The target was zinc finger BED domain-containing protein 4 from Myrmicinae ants, possibly a single domain of the full protein. The site took in a helical stretch from Ser19 to Gln35 and the loop just before it, helical residues between Asn45 and Arg59, and a loop from Arg77 to Gln82 with nearby Leu86. All structures and binding effects described here were predicted by computation, and none was measured in a laboratory.

Target sequence: MPFQEIVSPLLPTHQRCASHTLHLVATSDILRGIQSSENIKLMYNDIMQKCSTLWKSARSPKKYEIIVETLKEALKRPVVTQWNSLFDCFKQLNTLKQKLLILFGKLDMSSLTTNDFIFLEEYVKCTEPIAEALDILQGEADVSYGYLSPTIISARNKLQKVINDELIYCKDLIPILITSLEAR

Starting binder: GLSPEERDALAMRLTRRAARRFRRHWRRRRGLPVSDEDNENEEIEIEDVDAEDMQALQEMVAEAAAELRQ

Structure prediction before any mutation:
């Protein structure tokens, strides 16, 4: 349910749902969270190396054809300046697990392991509320009232629910991201 | 203080500045031309970023976020 407070003389005036603000702060905090935990850092770096090798292989026309034939879709490629593009890429990979196992074999590459896919699922779970909020806020033109956006409240509530999923790898990201939503 | 709109405009400028700094860093490390006039449409794919680049990116984004919070 969307929630929007009417601005009144008793409410403090402060920014609402600023998409660029959330983007910058959340990106900074996600990167910091990955770097602050040795367990997350090591696993993330290994996963990123395997994914980067796969993404680079799509530059070859022959390998691109194998990729599209095997996956039945093109791989999404993340870019540095579109912070949620990595989220989209990891979410795509989670939907393609079985086909990816076949593809890694066809391309003679080191495969993502079962634990790598669990990490990716957890990463997506932790970051999805932020990614969804950014998509909504980028489409909103007039949410600059001096009150909390229903979109931010919804994202916080979704993150609070993820705490209950007993995550193995990414659990420490959740409090960092909740703080990001509250601190902006 | 800043209005919500002014603060978000600041966040946009700080993000663009961090991206420009990163593109210059990334290009310098590879011996590519570095110009004060940056092409904001140039996108660097994450597969072309190594661990040192990622560390630099994290630092640049953190500095931008810290400046926004002032």
């Amino acid at each position: 349910m969307p929630f929007q407070e009417i601005v009144s003389p008793l409410l403090p005036t402060h920014q609402r749902c600023a998409s660029h603000t959330l983007h910058l702060v959340a990106t900074s905090d996600i990167l910091r969270g990955i770097q602050s935990s040795e367990n997350i850092k090591l696993m993330y770096n290994d996963i990123m190396q395997k994914c980067s090798t796969l993404w680079k292989s799509a530059r070859s026309p022959k390998k691109y054809e194998i990729i599209v034939e095997t996956l039945k879709e093109a791989l999404k490629r993340p870019v540095v300046t579109q912070w949620n593009s990595l989220f989209d890429c990891f979410k795509q990979l989670n939907t393609l697990k079985q086909k990816l196992l076949i593809l890694f074999g066809k391309l003679d590459m080191s495969s993502l392991t079962t634990n790598d896919f669990i990490f990716l699922e957890e990463y997506v779970k932790c970051t999805e509320p932020i990614a969804e909020a950014l998509d909504i806020l980028q489409g909103e033109a007039d949410v600059s009232y001096g009150y909390l956006s229903p979109t931010i409240i919804s994202a916080r509530n979704k993150l609070q629910k993820v705490i209950n999923d007993e995550l193995i790898y990414c659990k420490d990201l959740i409090p960092i991201l909740i703080t990001s939503l509250e601190a902006r | 203080g800043l209005s919500p709109e002014e603060r978000d405009a600041l966040a946009m400028r700080l993000t663009r500045r961090a991206a420009r700094r990163f593109r210059r860093h990334w290009r310098r490390r590879r011996g590519l031309p570095v110009s004060d006039e940056d092409n904001e449409n140039e996108e660097i794919e994450i597969e072309d970023v190594d661990a040192e680049d990622m560390q630099a990116l994290q630092e640049m984004v953190a500095e931008a976020a810290a400046e926004l919070r002032q």

The binder had 70 residues, with two helices joined by a long acidic loop. Each design was built from and compared with the reference, meaning the best design up to that point, initially the starting binder.

The first design combined A19S/E43F/D48E. Binder Ala19 had grazed target Thr81, Glu43 had rested on target Val79, and Asp48 had formed a salt bridge with target Arg59. The combination was predicted to bind far worse. Each new side chain still met the same partner, so the contacts did not explain the drop, and no single replacement could be blamed.

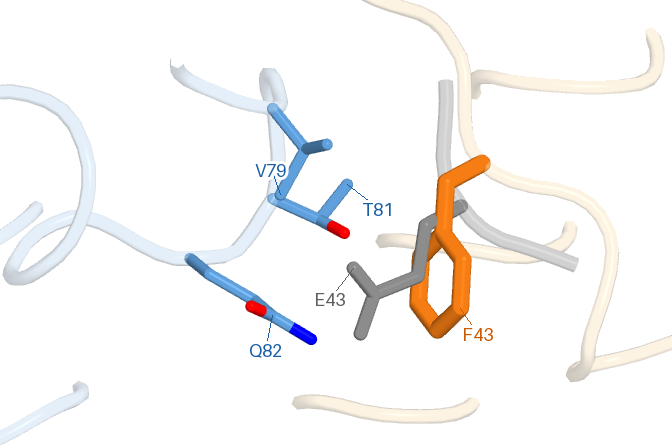
E43F beside target Val79, Thr81 and Gln82, with the old side chain in gray, the new one in orange and target residues in blue. Only one of the repeated predictions is pictured each time, with dashes for its possible hydrogen bonds; the text goes by what most predictions agree on, which may be fewer bonds.

L57V shortened a leucine in the binder's second helix that lay against target Val80. Predicted binding was about the same, and the reference stayed. Valine still reached Val80, as did binder Val49, suggesting that this hydrophobic patch could be covered in more than one way.

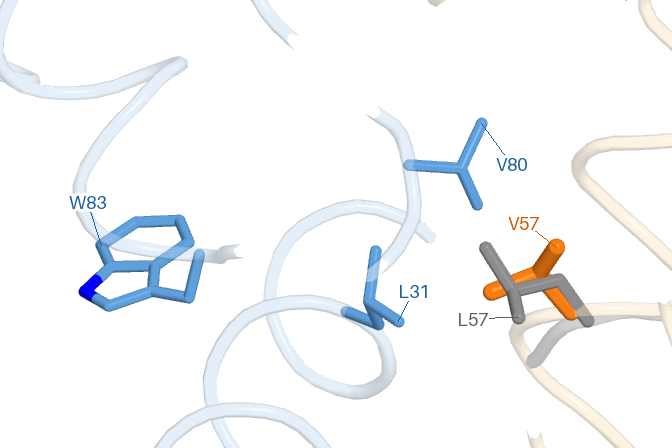
L57V with target Leu31, Val80 and Trp83.

R7Y replaced an arginine in the first helix that only brushed target Thr21. By the model, this design was less likely to bind. The tyrosine packed against Thr21, and binder Glu5 met target Tyr145. These added contacts offered no explanation for the decline.

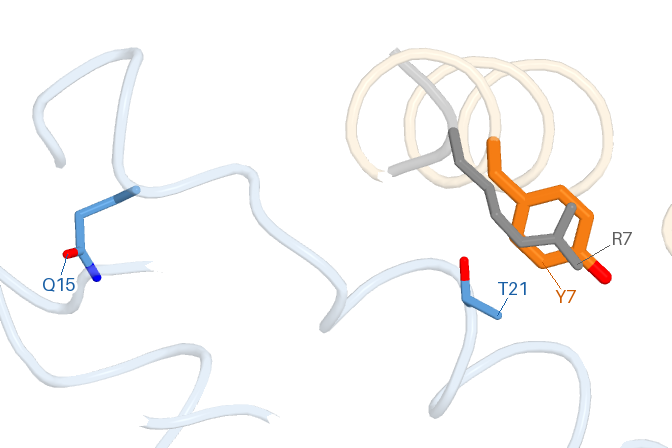
R7Y near target Gln15 and Thr21.

M12Q/A64V/R69K changed binder residues that had touched target His20, packed against target Leu24 and paired with target Asp29, respectively. The design was much less likely to bind, by the model, and settled into no reliable position on the target. A branched valine may have crowded the space alanine had occupied, but the replacements were not tested separately.

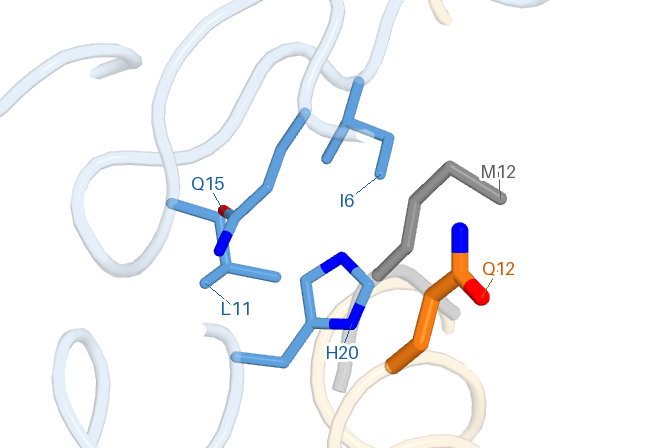
M12Q with target Ile6, Leu11, Gln15 and His20.

P4A removed a proline near the start of the binder that had no lasting contact with the target. The prediction was essentially unchanged, and the replacement was not kept. Alanine made no steady contact either, consistent with a position outside the interface.

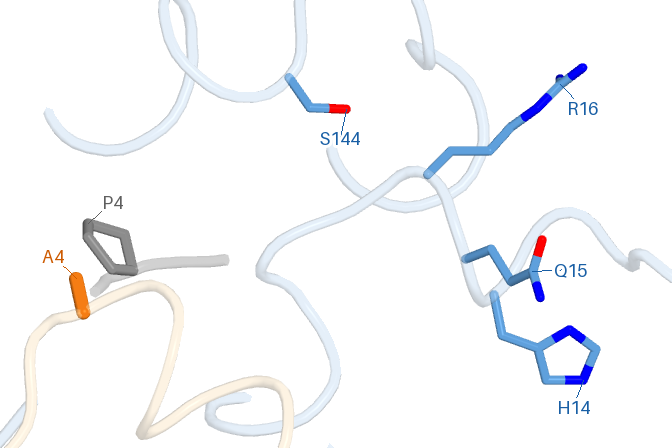
P4A near target His14, Gln15, Arg16 and Ser144.

D8N turned an acid into an amide. Binder Asp8 had packed against target Ala18 and His20, and had hydrogen-bonded to the backbone of Ser19, His20 and Thr21 and to the latter two side chains. The design was predicted to bind worse. Asn8 still touched His20, but its hydrogen bonding shifted to the backbone of target Cys17. The first turn of a helix exposes backbone NH groups, and a negatively charged carboxylate probably capped them better than a neutral amide could.

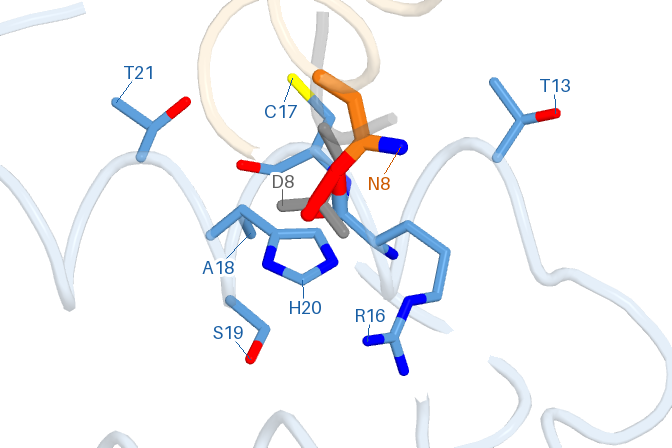
D8N beside target Cys17, Ala18, Ser19, His20 and Thr21.

A65M lengthened a second-helix residue that had lightly touched target Leu24 and Ser28. The model rated this design less likely to bind. Methionine packed against both and against target Val25, but the salt bridge from binder Arg69 to target Asp29 disappeared. The extra bulk may have nudged the end of the helix out of place.

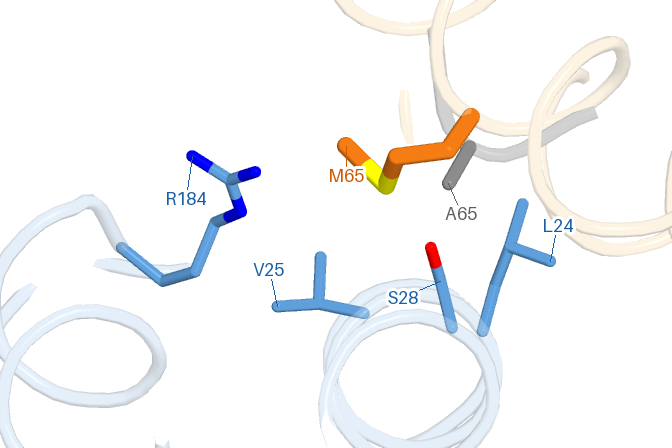
A65M with target Leu24, Val25, Ser28 and Arg184.

L68N put a polar side chain where binder Leu68 had covered target Thr21 and Leu24. The result was predicted to bind far worse. Asn68 reached only Leu24, and the Arg69 salt bridge was again lost. Leucine's nonpolar surface probably held this end of the helix against the target in a way the amide could not.

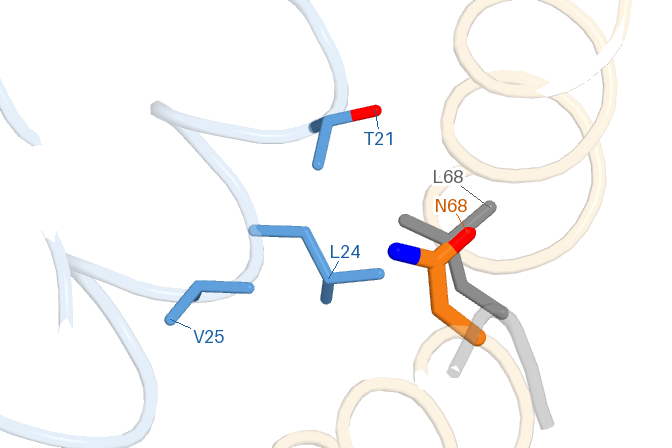
L68N facing target Thr21, Leu24 and Val25.

D8V/L14F/A64E altered the binder's capping aspartate, along with Leu14, which had skimmed target Leu24, and Ala64, which had packed against it. This design was far less likely to bind, by the model, and its placement on the target was uncertain. Valine's side chain cannot accept hydrogen bonds, and glutamate would bring charge to a hydrophobic spot. Both were plausible causes, though neither was isolated.

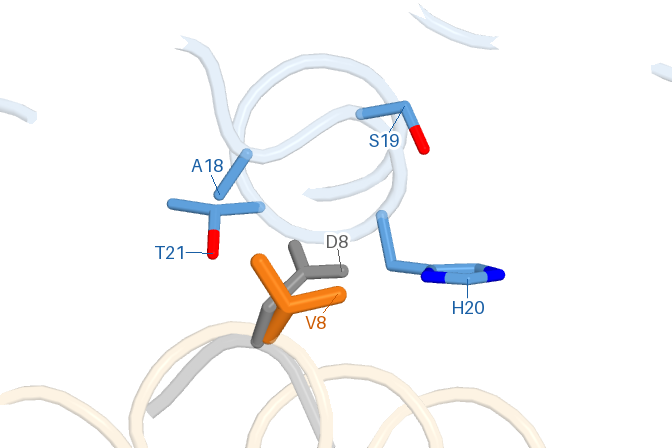
D8V, laid onto the earlier design's pose, with target Ala18, Ser19, His20 and Thr21.

E45L replaced a glutamate in the binder's loop that had formed salt bridges with target Arg59 and Arg77. The design was predicted to bind better and became the reference. Leucine made only glancing contact with those arginines and with target Pro78, Val79 and Val80, so new packing hardly accounted for the gain. Binder Glu47 already paired with both arginines and Asp48 with Arg59, so Glu45 may have been surplus charge in a crowded acidic loop.

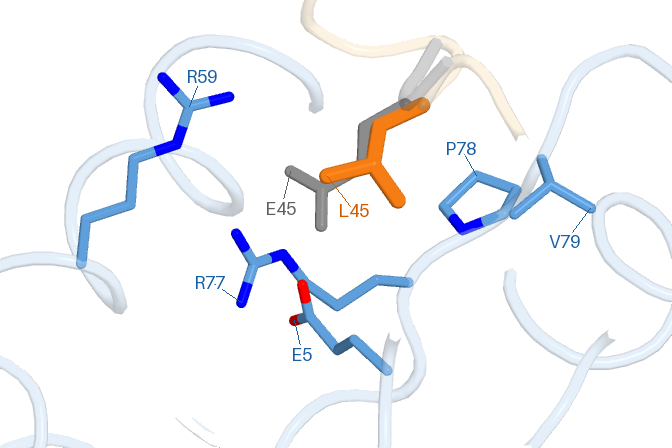
E45L with target Glu5, Arg59, Arg77, Pro78 and Val79.

N39D added a charge at a binder loop position with no regular target contact. The design was about as likely to bind, by the model, and was set aside. Asp39 also found no partner, and the loss of a hydrogen bond between binder Asp8 and target His20 had no evident cost.

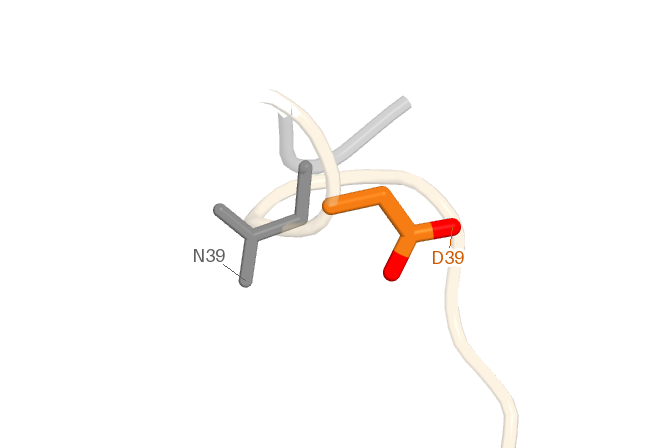
N39D, with no target residue close enough to be drawn.

A51M/L57Y/Q58H changed the binder's second helix. Ala51 had made no steady contact, Leu57 had lain on target Val80, and Gln58 had touched target Leu31 and Gln35. By the model, this design was more likely to bind, and it became the new reference. Met51 reached target Asn45, Tyr57 spanned Val80 and Thr81, and His58 kept Leu31. Binder Glu43 also gained a hydrogen bond to target Gln82, although binder Ile44 and Ile46 gave up some packing. Broader coverage by the larger side chains may have helped, but the credit belonged to the set.

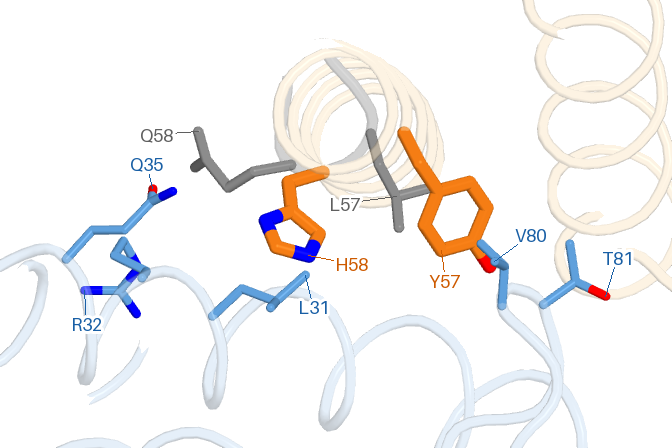
Q58H and L57Y with target Leu31, Arg32, Gln35, Val80 and Thr81.

Next came E47L/Y57Q/A62Q. Binder Glu47 had lain against target Ser52, Trp55, Lys56 and Arg59, forming salt bridges with Arg59 and Arg77. Tyr57 had covered target Val80 and Thr81, and Ala62 had grazed target Ser28. The design was predicted to bind far worse, and no dependable bound arrangement emerged. Losing the acid in a basic patch together with the ring over Val80 was a likely cause, though their shares were unknown.

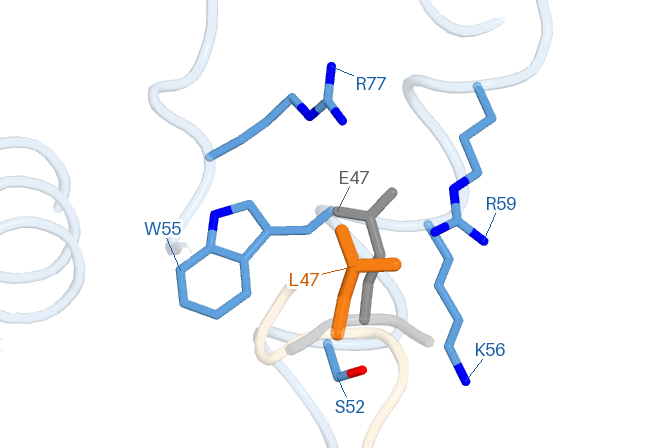
E47L among target Ser52, Trp55, Lys56, Arg59 and Arg77.

T15L enlarged a first-helix residue that had only just reached target Leu24. Predicted binding held about level, so the reference remained. Leucine packed against target His20, His23 and Leu24, while binder Glu43 lost its hydrogen bond to target Gln82. The gains and the loss may have offset each other.

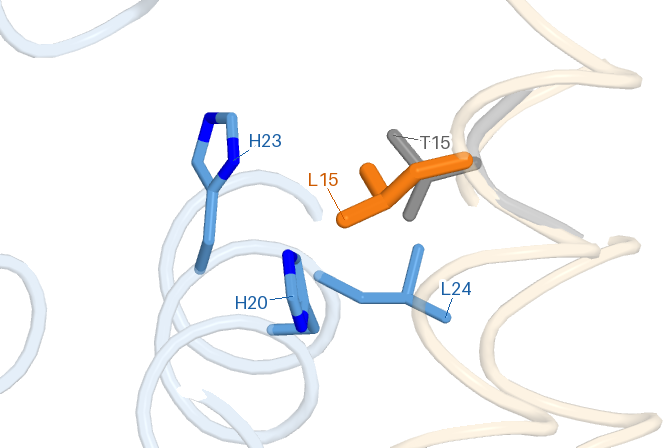
T15L against target His20, His23 and Leu24.

E43M/E47R/Y57F replaced binder Glu43, which had touched target Val79 and bonded to Gln82, along with the salt-bridging Glu47 and the tyrosine over target Val80 and Thr81. The model made this design less likely to bind. Met43 kept only Val79, and Phe57 preserved the ring's contacts. Arg47 hydrogen-bonded to the backbone of target Trp55 but brought positive charge close to target Arg59 and Arg77. Repulsion was the most plausible cause, although the other replacements could have contributed.

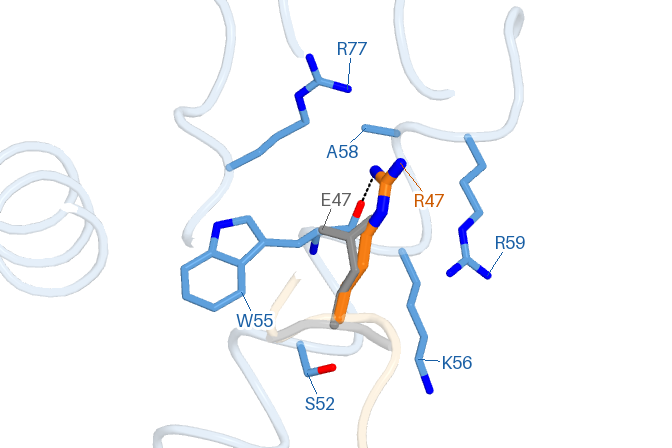
E47R with target Ser52, Trp55, Lys56, Ala58, Arg59 and Arg77.

E43L/L45N/Y57W revisited binder Glu43 and Tyr57 and also changed Leu45, which in the reference rested on target Arg77. The design was predicted to bind about equally well and was not adopted. Leu43 kept target Val79 without the Gln82 bond, and Asn45 of the binder hydrogen-bonded to the backbone of target Pro78. Trp57 covered target Val80 and Thr81 and bonded to the Val80 backbone. Unless opposing effects cancelled, position 45 did not need leucine specifically, and position 57 could take a larger ring.

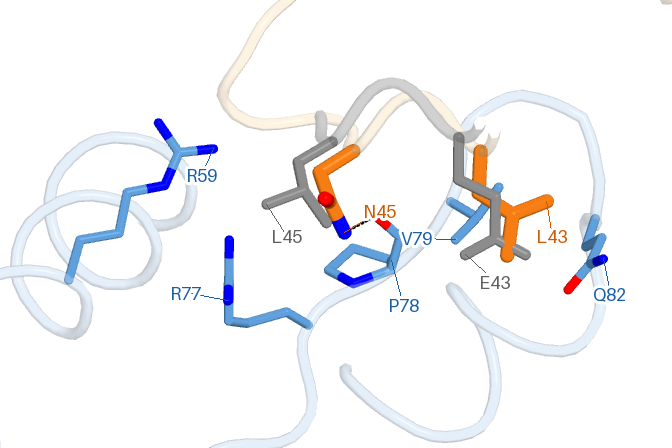
L45N and E43L with target Arg59, Arg77, Pro78, Val79 and Gln82.

D8Y/E47M/L68D replaced the binder's helix-capping aspartate, the glutamate paired with target Arg59 and Arg77, and the leucine on target Thr21 and Leu24. This design was predicted to bind worse. Tyr8 packed against target Ala18, Thr21 and Tyr145 without the hydrogen bonds, Met47 lay in the basic patch without salt bridges, and Asp68 scarcely reached the target. Any of these losses could have mattered. The contacts did not show why the decline was milder than for L68N alone.

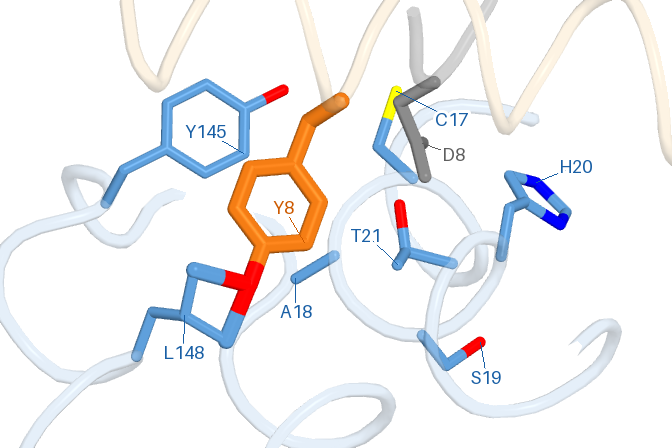
D8Y with target Ala18, Ser19, His20, Thr21 and Tyr145.

M51E changed the binder methionine that leaned on target Asn45. The design was neither more nor less likely to bind, by the model, and the reference stood. Glutamate kept the contact and added a hydrogen bond to the same asparagine, suggesting that either a polar or a nonpolar side chain could serve here.

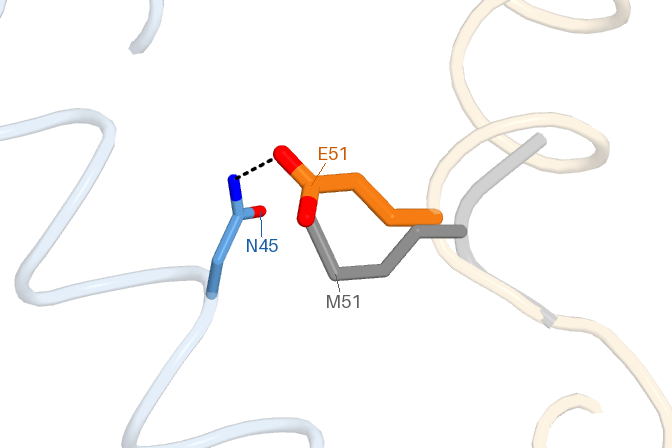
M51E beside target Asn45.

The best design overall carried E45L/A51M/L57Y/Q58H. It was predicted to bind far better than the starting binder, and its interface was modelled with confidence.

Final binder: GLSPEERDALAMRLTRRAARRFRRHWRRRRGLPVSDEDNENEEILIEDVDMEDMQAYHEMVAEAAAELRQ

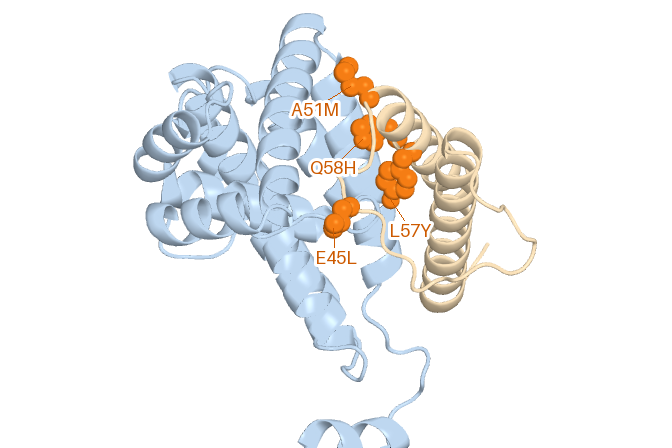
The final complex, with the target in pale blue, the binder in pale orange and side chains that differ from the start as orange spheres.

The predictions favored a binder with aspartate at position 8, capping the target helix at Ser19 to Thr21, and leucine at 68, covering target Thr21 and Leu24. Single replacements supported both. In the binder's loop, Ile44 and Ile46 hydrogen-bonded backbone to backbone with target Val80 and Pro78, though neither was varied. An acid at 47 appeared to suit target Arg59 and Arg77, on evidence from combined replacements only, whereas position 45 did better uncharged. Target Val80 accepted aliphatic or aromatic side chains at binder position 57, with tyrosine in the best design, and positions 4, 39 and 51 tolerated the changes tried.

The predictions disfavored even a conservative amide at binder position 8, a polar residue at 68, tyrosine at 7 and methionine at 65, which cost the salt bridge from binder Arg69 to target Asp29. More tentatively, they argued against enlarging Ala64 or placing positive charge at 47. Extra contacts alone were a poor guide to predicted binding.